A leucine on one of the target's helices lay where all three helices of the starting binder converged, in a largely nonpolar surface edged by charged side chains. The target was a DNA-binding transcriptional regulator of the ArsR family from Pseudomonadota, and the binder was a 63-residue miniprotein.

Target sequence: MEMKTAARALTAIGNESRLLVYRMLIEAGPAGLAAGKLAELAGMPPSSLSFHLKELVHADLLESRQEGRFVIYAAKYQTMTDLIGFLTDNCCGGNPCMPVAEQCCNTQSAPRA

Starting binder: SFRERLEKLIEELMEELPSDMIHEVLETIEYIWFRLMGKGNPEFAEKFLRMFKEILEELKKRS

The two are predicted to dock like this:
């Protein structure tokens, strides 16, 4: 991930409403949430939510899919994983960030899932 | 260096975001890191984000 890509992603969640929405979707897991449910939980008008969801999708932080009549939004965890890798200088790939610290991402021994 | 890369990133963020928002974003990333890593090393994540916050405060004083 390039520095400009990382900065754009962080700027996209650098808004109180978008940060709230993004956290809710991270919490919801890969299943995500329907836009209507998300508006209800966030206490946000649907038009405002739609604008924020579009911004987050453009930053590659969310993805959407259709399930019947509902549009489901979910966090793109790969984007956040890549962002964390950029921030830690990719130490999760076996490159330690601190000389005396343990591995930040538990690579070789794959201690857990 | 690692610190120099973080300084450049924070400088770019300060062009777009107020420092209060940058702080909130960093805390959210710490939370997400812990959640995504599962049994990851939370002490390491905490130390990393503390360095990030220190750099942000230093750059605020220079601007």
């Amino acid at each position: 991930m390039e520095m400009k890509t990382a900065a754009r992603a962080l700027t996209a969640i650098g808004n109180e409403s978008r940060l709230l929405v993004y956290r809710m979707l991270i919490e919801a897991g890969p299943a995500g949430l329907a836009a209507g449910k998300l508006a209800e939980l966030a206490g946000m008008p649907p038009s405002s939510l739609s604008f924020h969801l579009k911004e987050l999708v453009h930053a590659d932080l969310l993805e959407s899919r259709q399930e019947g009549r509902f549009v489901i939004y979910a966090a793109k965890y790969q984007t956040m994983t890549d962002l964390i890798g950029f921030l830690t200088d990719n130490c999760c790939g076996g490159n330690p960030c601190m000389p005396v610290a343990e591995q930040c991402c538990n690579t070789q021994s794959a201690p857990r899932a | 260096s690692f610190r120099e890369r973080l300084e450049k990133l924070i400088e770019e963020l300060m062009e777009e975001l107020p420092s209060d928002m940058i702080h909130e974003v960093l805390e959210t990333i710490e939370y997400i890191w812990f959640r995504l890593m599962g049994k990851g090393n939370p002490e390491f994540a905490e130390k990393f984000l503390r360095m990030f916050k220190e750099i942000l405060e230093e750059l605020k004083k220079r601007s």

Nothing here was measured: the structures were computed, and each outcome reflects how a prediction rated that variant's interface.

That leucine was the target's Leu87. The binder's first helix ran from the target's Phe86 to Asp89 stretch toward its Met3, Ala7 and Leu10. The second crossed the target's Leu19, Ile26, Met80 and Ile84, and the third reached Leu87 and the loop beyond. Each mutant was made from the best design so far and compared with it.

Lys8Glu was predicted to be harmless but to bring no gain, and it was not kept. In the binder's first helix, lysine and glutamate both rested against the target's Met3. That contact presumably used the aliphatic stem they share, with the charge mattering little.

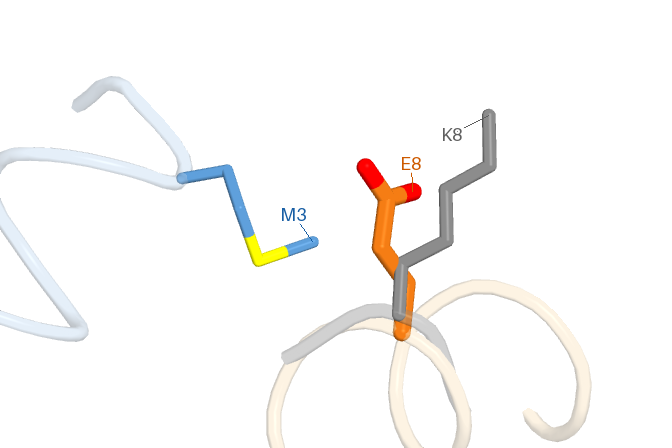
Lys8Glu beside the target's Met3, with the old side chain in gray, the new one in orange and target residues in blue. Each close-up shows one of several predicted models, with close polar atoms joined by dashes; the text goes by what most predictions agree on, which may be fewer bonds.

Glu12Ile + Phe48Gln was predicted to stabilize the complex and became the best design so far. In the first helix, Glu12 had only grazed the target's Met3 and Ala7, whereas isoleucine settled against Met3, a natural partner for a nonpolar side chain. In the third helix, position 48 traded phenylalanine's contact with the target's Leu87 for glutamine's with the more polar Thr88. Either change could have supplied the gain.

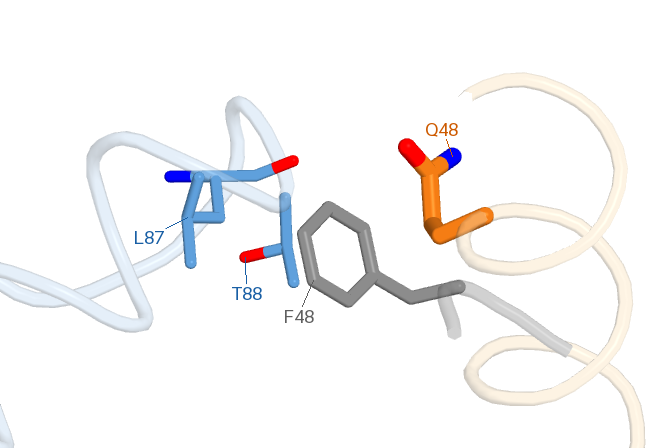
Phe48Gln with the target's Leu87 and Thr88.

Phe2Tyr + Ile12Thr was predicted to be harmful and was dropped. At the start of the first helix, tyrosine kept phenylalanine's contacts with the target's Leu87, Thr88 and Asp89 and added a hydrogen bond to the Leu87 backbone. The smaller, polar Thr12 let go of the target's Met3 and only brushed Ala7. That lost packing was a plausible cause, although the tyrosine could not be cleared.

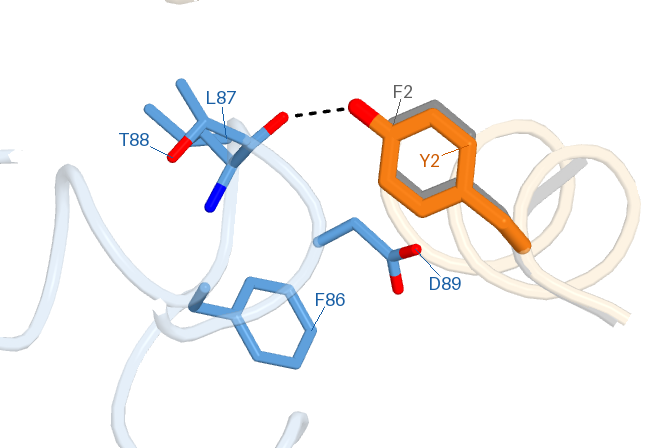
Phe2Tyr beside the target's Phe86, Leu87, Thr88 and Asp89.

Tyr31Trp was predicted to be helpful and was carried forward. From the second helix, tyrosine had lain against the target's Arg23 and Glu27 and hydrogen-bonded to the glutamate. Tryptophan gave up that bond but stayed against both residues and also reached the target's Ile26. The broader ring probably gained more by covering nonpolar surface than it lost with a bond that water could replace.

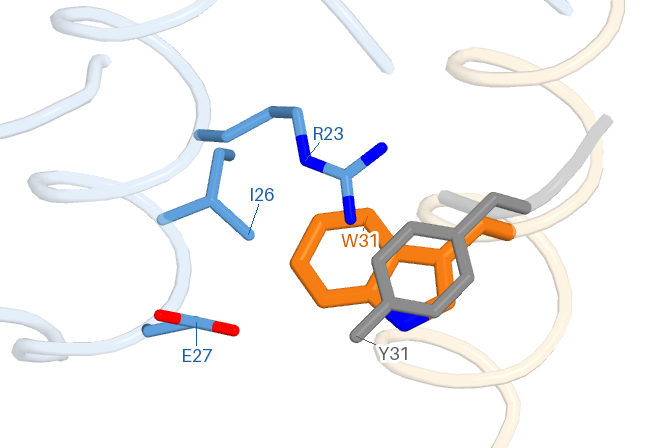
Tyr31Trp with the target's Arg23, Ile26 and Glu27.

Leu17Ala + Ile29Leu was predicted to destabilize the complex severely, and both changes were discarded. Leu17, in the loop after the first helix, had covered the target's Thr11 and Gly14, while alanine scarcely reached Gly14. In the second helix, Ile29 had met the target's Met80, Ile84 and Leu87; leucine kept Met80 but exchanged the others for Leu10. The binder shifted, and its Arg35 lost hold of the target's Glu27. Shortening one side chain, reshaping the other, or both may have unseated it.

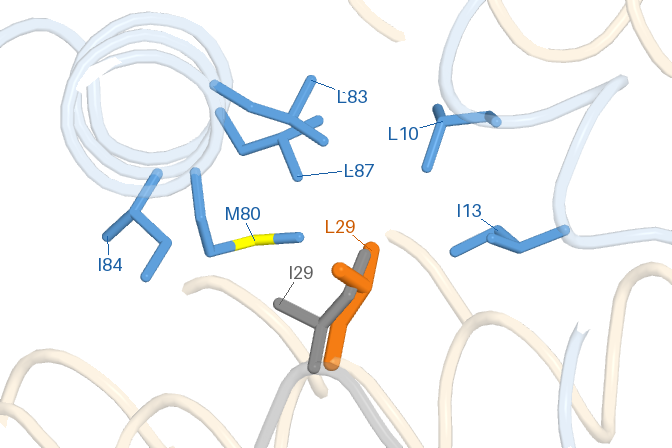
Ile29Leu among the target's Leu10, Ile13, Met80, Leu83, Ile84 and Leu87.

Phe2Gln was predicted to be harmful and was rejected. Glutamine lost the target's Leu87 and made only glancing contact with Thr88 and Asp89, and the binder's Arg35 lost its hydrogen bond to the target's Glu27 backbone. A flexible amide was apparently a poor substitute for a flat, nonpolar ring here.

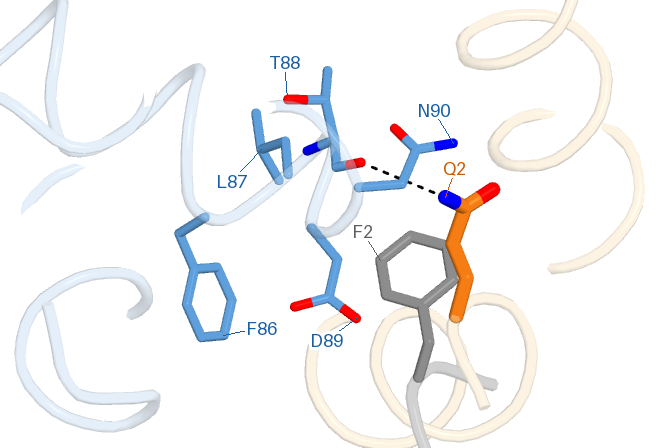
Phe2Gln beside the target's stretch from Phe86 to Asn90.

Phe52Met was predicted to destabilize the complex, so phenylalanine stayed. Both side chains touched the target's Leu87 from the third helix, and the binder's Val25 and Ile29 even gained contact with the target's Leu10. The contacts did not explain the loss, though the rigid ring may have supported the binder's core better.

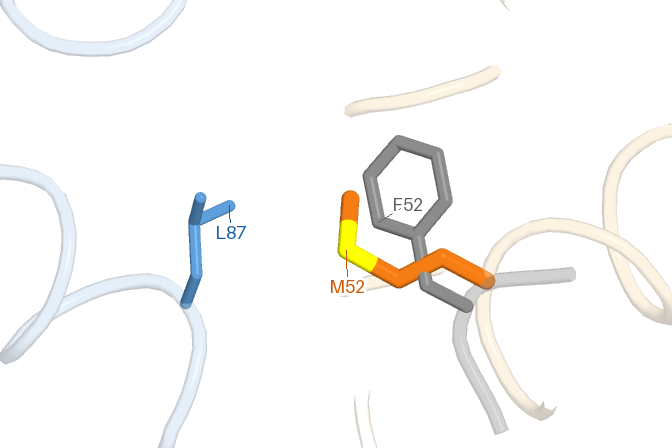
Phe52Met next to the target's Leu87.

For Glu24Leu the predicted effect was harmful, and it was set aside. In the second helix, glutamate had hardly reached the target's Leu19, while leucine packed against it. Pairing two leucines looked chemically sensible, and nothing in the contacts accounted for the decline.

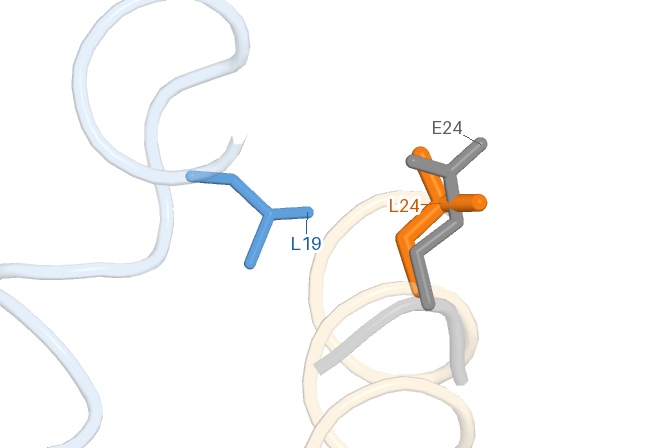
Glu24Leu next to the target's Leu19.

Met21Leu + Arg35Tyr, both in the second helix, was predicted to destabilize the complex and was not retained. Methionine had stretched along the target's Gly14 and Asn15, but the shorter leucine met only Gly14. Tyrosine still lay against the target's Glu27 but lacked arginine's hydrogen bond to its backbone, along with the positive charge that suits an acidic neighbor. Either loss may have mattered.

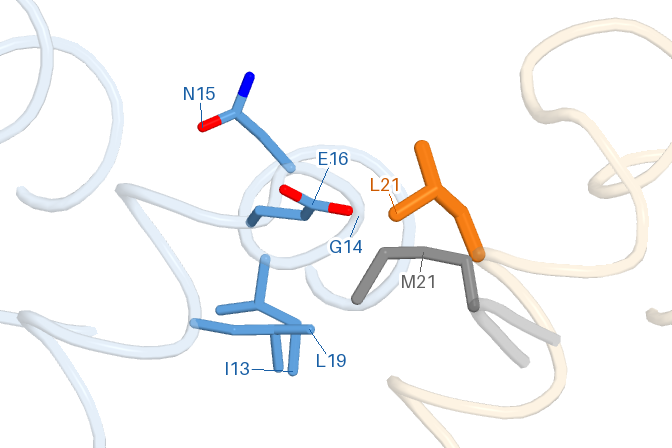
Met21Leu with the target's Ile13, Gly14, Asn15, Glu16 and Leu19.

Glu16Lys + Trp33His was predicted to stabilize the complex, and the pair joined the best design so far. At the end of the first helix, lysine leaned on the target's Thr11 just as glutamate had. In the second helix, histidine kept tryptophan's contact with the target's Ile84 but no longer reached Thr88. The contacts gave no clear reason for the gain, which could have come from the reversed charge, the smaller ring or both.

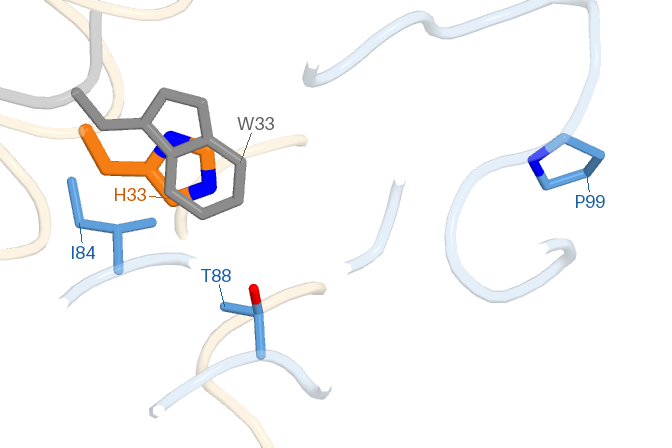
Trp33His with the target's Ile84, Thr88 and Pro99.

Leu6Gln was predicted to be very harmful and was abandoned. Leucine had packed from the first helix onto the target's Leu87, whereas glutamine found no lasting partner. The binder moved, and its Phe2 came away from the target's Leu87, Thr88 and Asp89. A polar group in this nonpolar junction probably loosened the whole end of the helix.

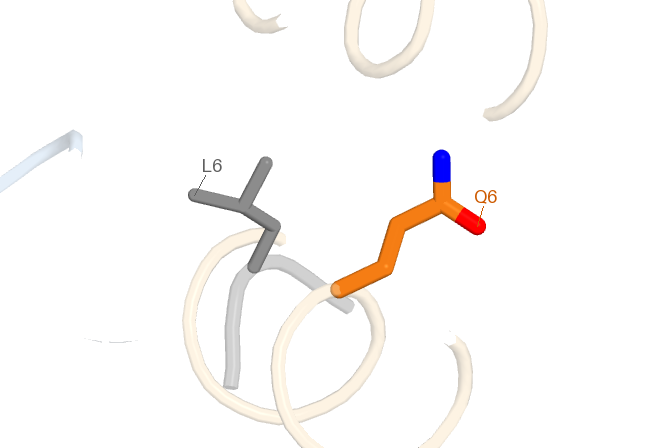
Leu6Gln, with the earlier binder superposed on the mutant's pose and no target residue near enough to be drawn.

Leu9Ile + Phe52Met was predicted to destabilize the complex and was dropped. In the first helix, isoleucine kept leucine's contacts with the target's Met3, Ala6, Ala7 and Leu10 but missed Phe86. Met52 still touched the target's Leu87, although the binder's Ile29 and Leu49 no longer did. Since Phe52Met had been unfavorable alone, it may have been enough to explain this result.

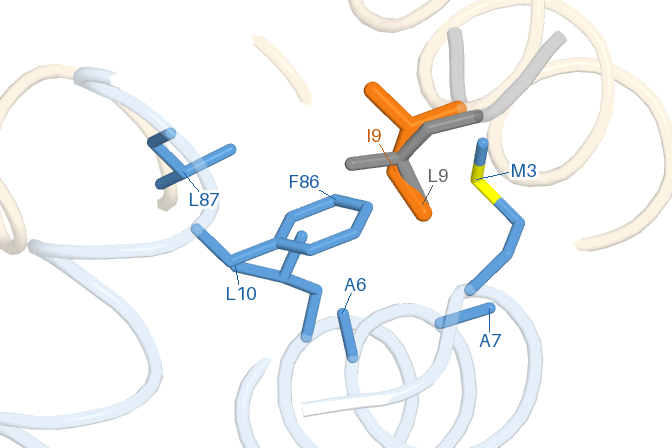
Leu9Ile among the target's Met3, Ala6, Ala7, Leu10, Phe86 and Leu87.

Arg5Trp + Lys39Arg was predicted to destabilize the complex greatly, and neither change was kept. From the first helix, Arg5 had formed a salt bridge with the target's Asp89 and a hydrogen bond to the Phe86 backbone. Tryptophan still lay on the target's Met3 and Phe86 but made neither polar interaction, and the binder's Leu6 and Leu49 lost the target's Leu87. Loop position 39 had no steady target contact in either form, so Arg5Trp was the likelier cause.

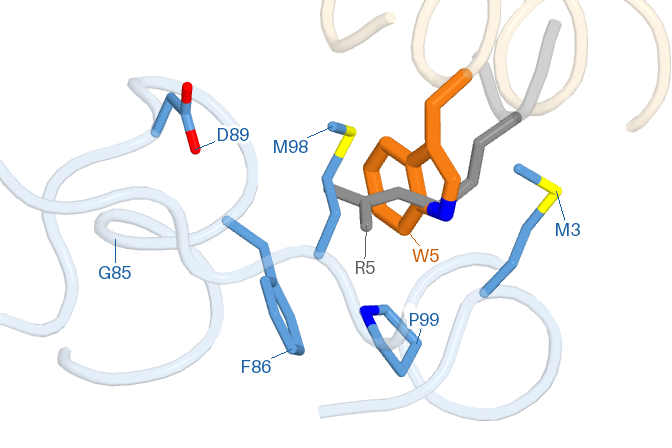
Arg5Trp with the target's Met3, Gly85, Phe86, Asp89, Met98 and Pro99.

Arg5Lys + Leu56Ala was predicted to be strongly harmful and was rejected. Lysine preserved arginine's packing, its backbone hydrogen bond and its salt bridge to the target's Asp89, while position 56, in the third helix, had no steady target contact before or after. The binder's Leu6 did lose the target's Leu87, but the contacts hardly explained so large a drop. Arginine's broad guanidinium group may have mattered, or alanine may have left a cavity within the binder.

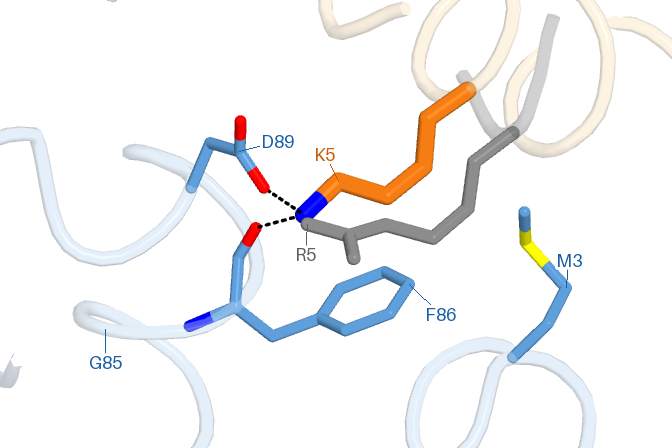
Arg5Lys with the target's Met3, Gly85, Phe86 and Asp89.

Leu9Ile + Leu49Phe was predicted to be neutral, leaving the best design so far in place. This time isoleucine kept all of leucine's partners, including the target's Phe86. In the third helix, Phe49 held the target's Thr88 but gave up Leu87, while the binder's Ile29 gained the target's Ile13, Met80 and Ile84. The repacking may have balanced out, and isoleucine seemed tolerable at position 9 in this setting.

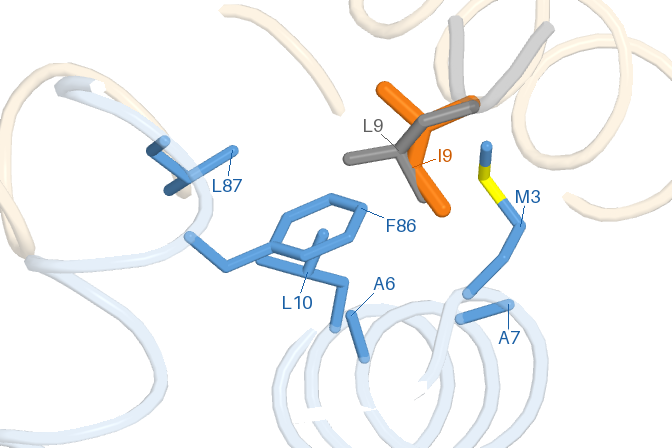
Leu9Ile surrounded by the target's Met3, Ala6, Ala7, Leu10, Phe86 and Leu87.

With Phe2Trp + His33Asn, the predicted destabilization was large, and the mutant was discarded. Tryptophan hydrogen-bonded to the target's Leu87 backbone and touched Asp89, but lost phenylalanine's packing on Leu87 and Thr88. Asparagine met the target's Ile84 as histidine had. The lost packing echoed Phe2Gln and made the bulkier ring a suspect, though the asparagine could have contributed.

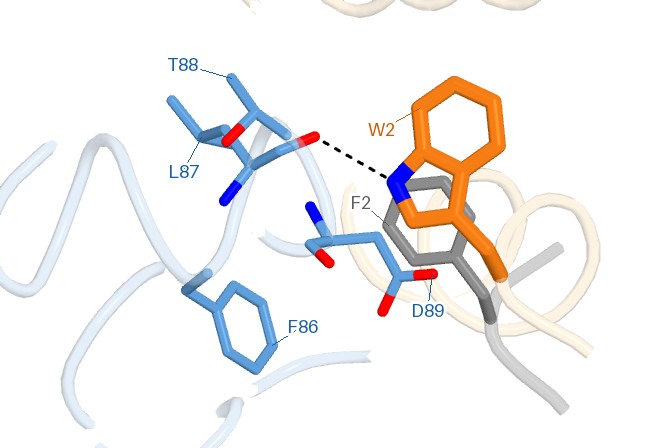
Phe2Trp against the target's Phe86, Leu87, Thr88 and Asp89.

Phe44Arg + Phe52Met was predicted to be harmful and was not adopted. In the third helix, position 44 exchanged phenylalanine's contact with the target's Cys104 for a salt bridge to Asp89, and Met52 only skimmed the target's Leu87. The new ion pair did not rescue a mutant carrying Phe52Met, and its own worth remained uncertain.

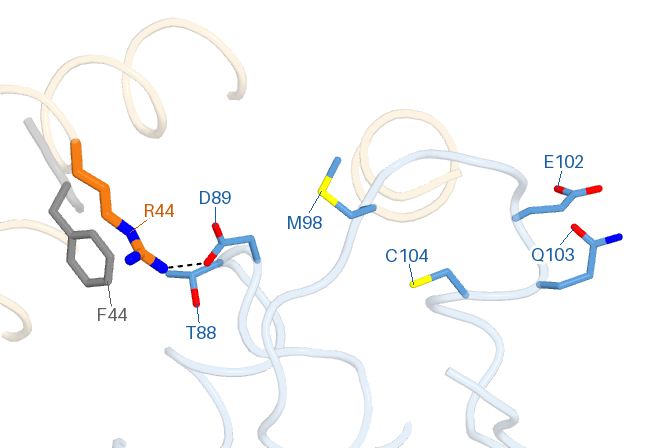
Phe44Arg with the target's Thr88, Asp89, Met98, Glu102, Gln103 and Cys104.

The best design overall carried Glu12Ile + Glu16Lys + Tyr31Trp + Trp33His + Phe48Gln. It was predicted to form a far more stable complex than the starting binder, with a confidently modelled interface.

Final binder: SFRERLEKLIEILMEKLPSDMIHEVLETIEWIHFRLMGKGNPEFAEKQLRMFKEILEELKKRS

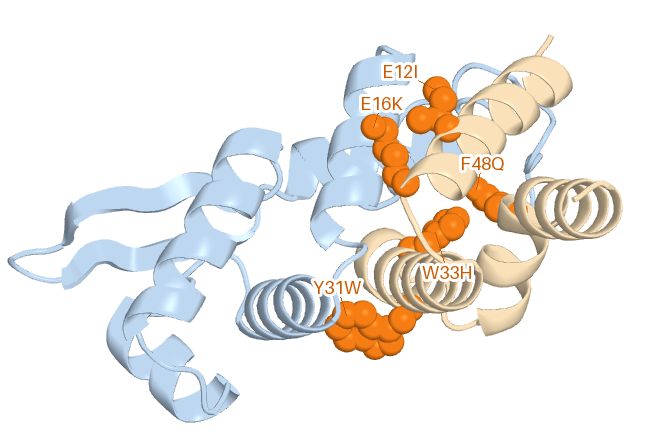
The whole final complex, with the target in pale blue, the binder in pale orange and the side chains that differ from the start as orange spheres.

The predictions favored a binder that enclosed the target's Leu87 with nonpolar side chains. Phe2, Leu6 and Phe52 had the clearest support, with Ile29 and Leu49 completing the cluster. Next to it they favored Arg5, bridging the target's Asp89 and Phe86 backbone, although its replacements were only tried in pairs. Aliphatic residues at binder positions 9 and 12 suited the target's Met3 patch, and tryptophan at 31 suited its Arg23, Ile26 and Glu27. Lys16, His33 and Gln48 were favored only as members of pairs, and binder position 8 accepted either charge.

The predictions argued against glutamine at binder positions 2 and 6, methionine at 52 and leucine at 24, and less directly against shortening Leu17, Met21 or Leu56. Mutants that added a hydrogen bond or salt bridge while giving up nonpolar packing were consistently predicted to form less stable complexes.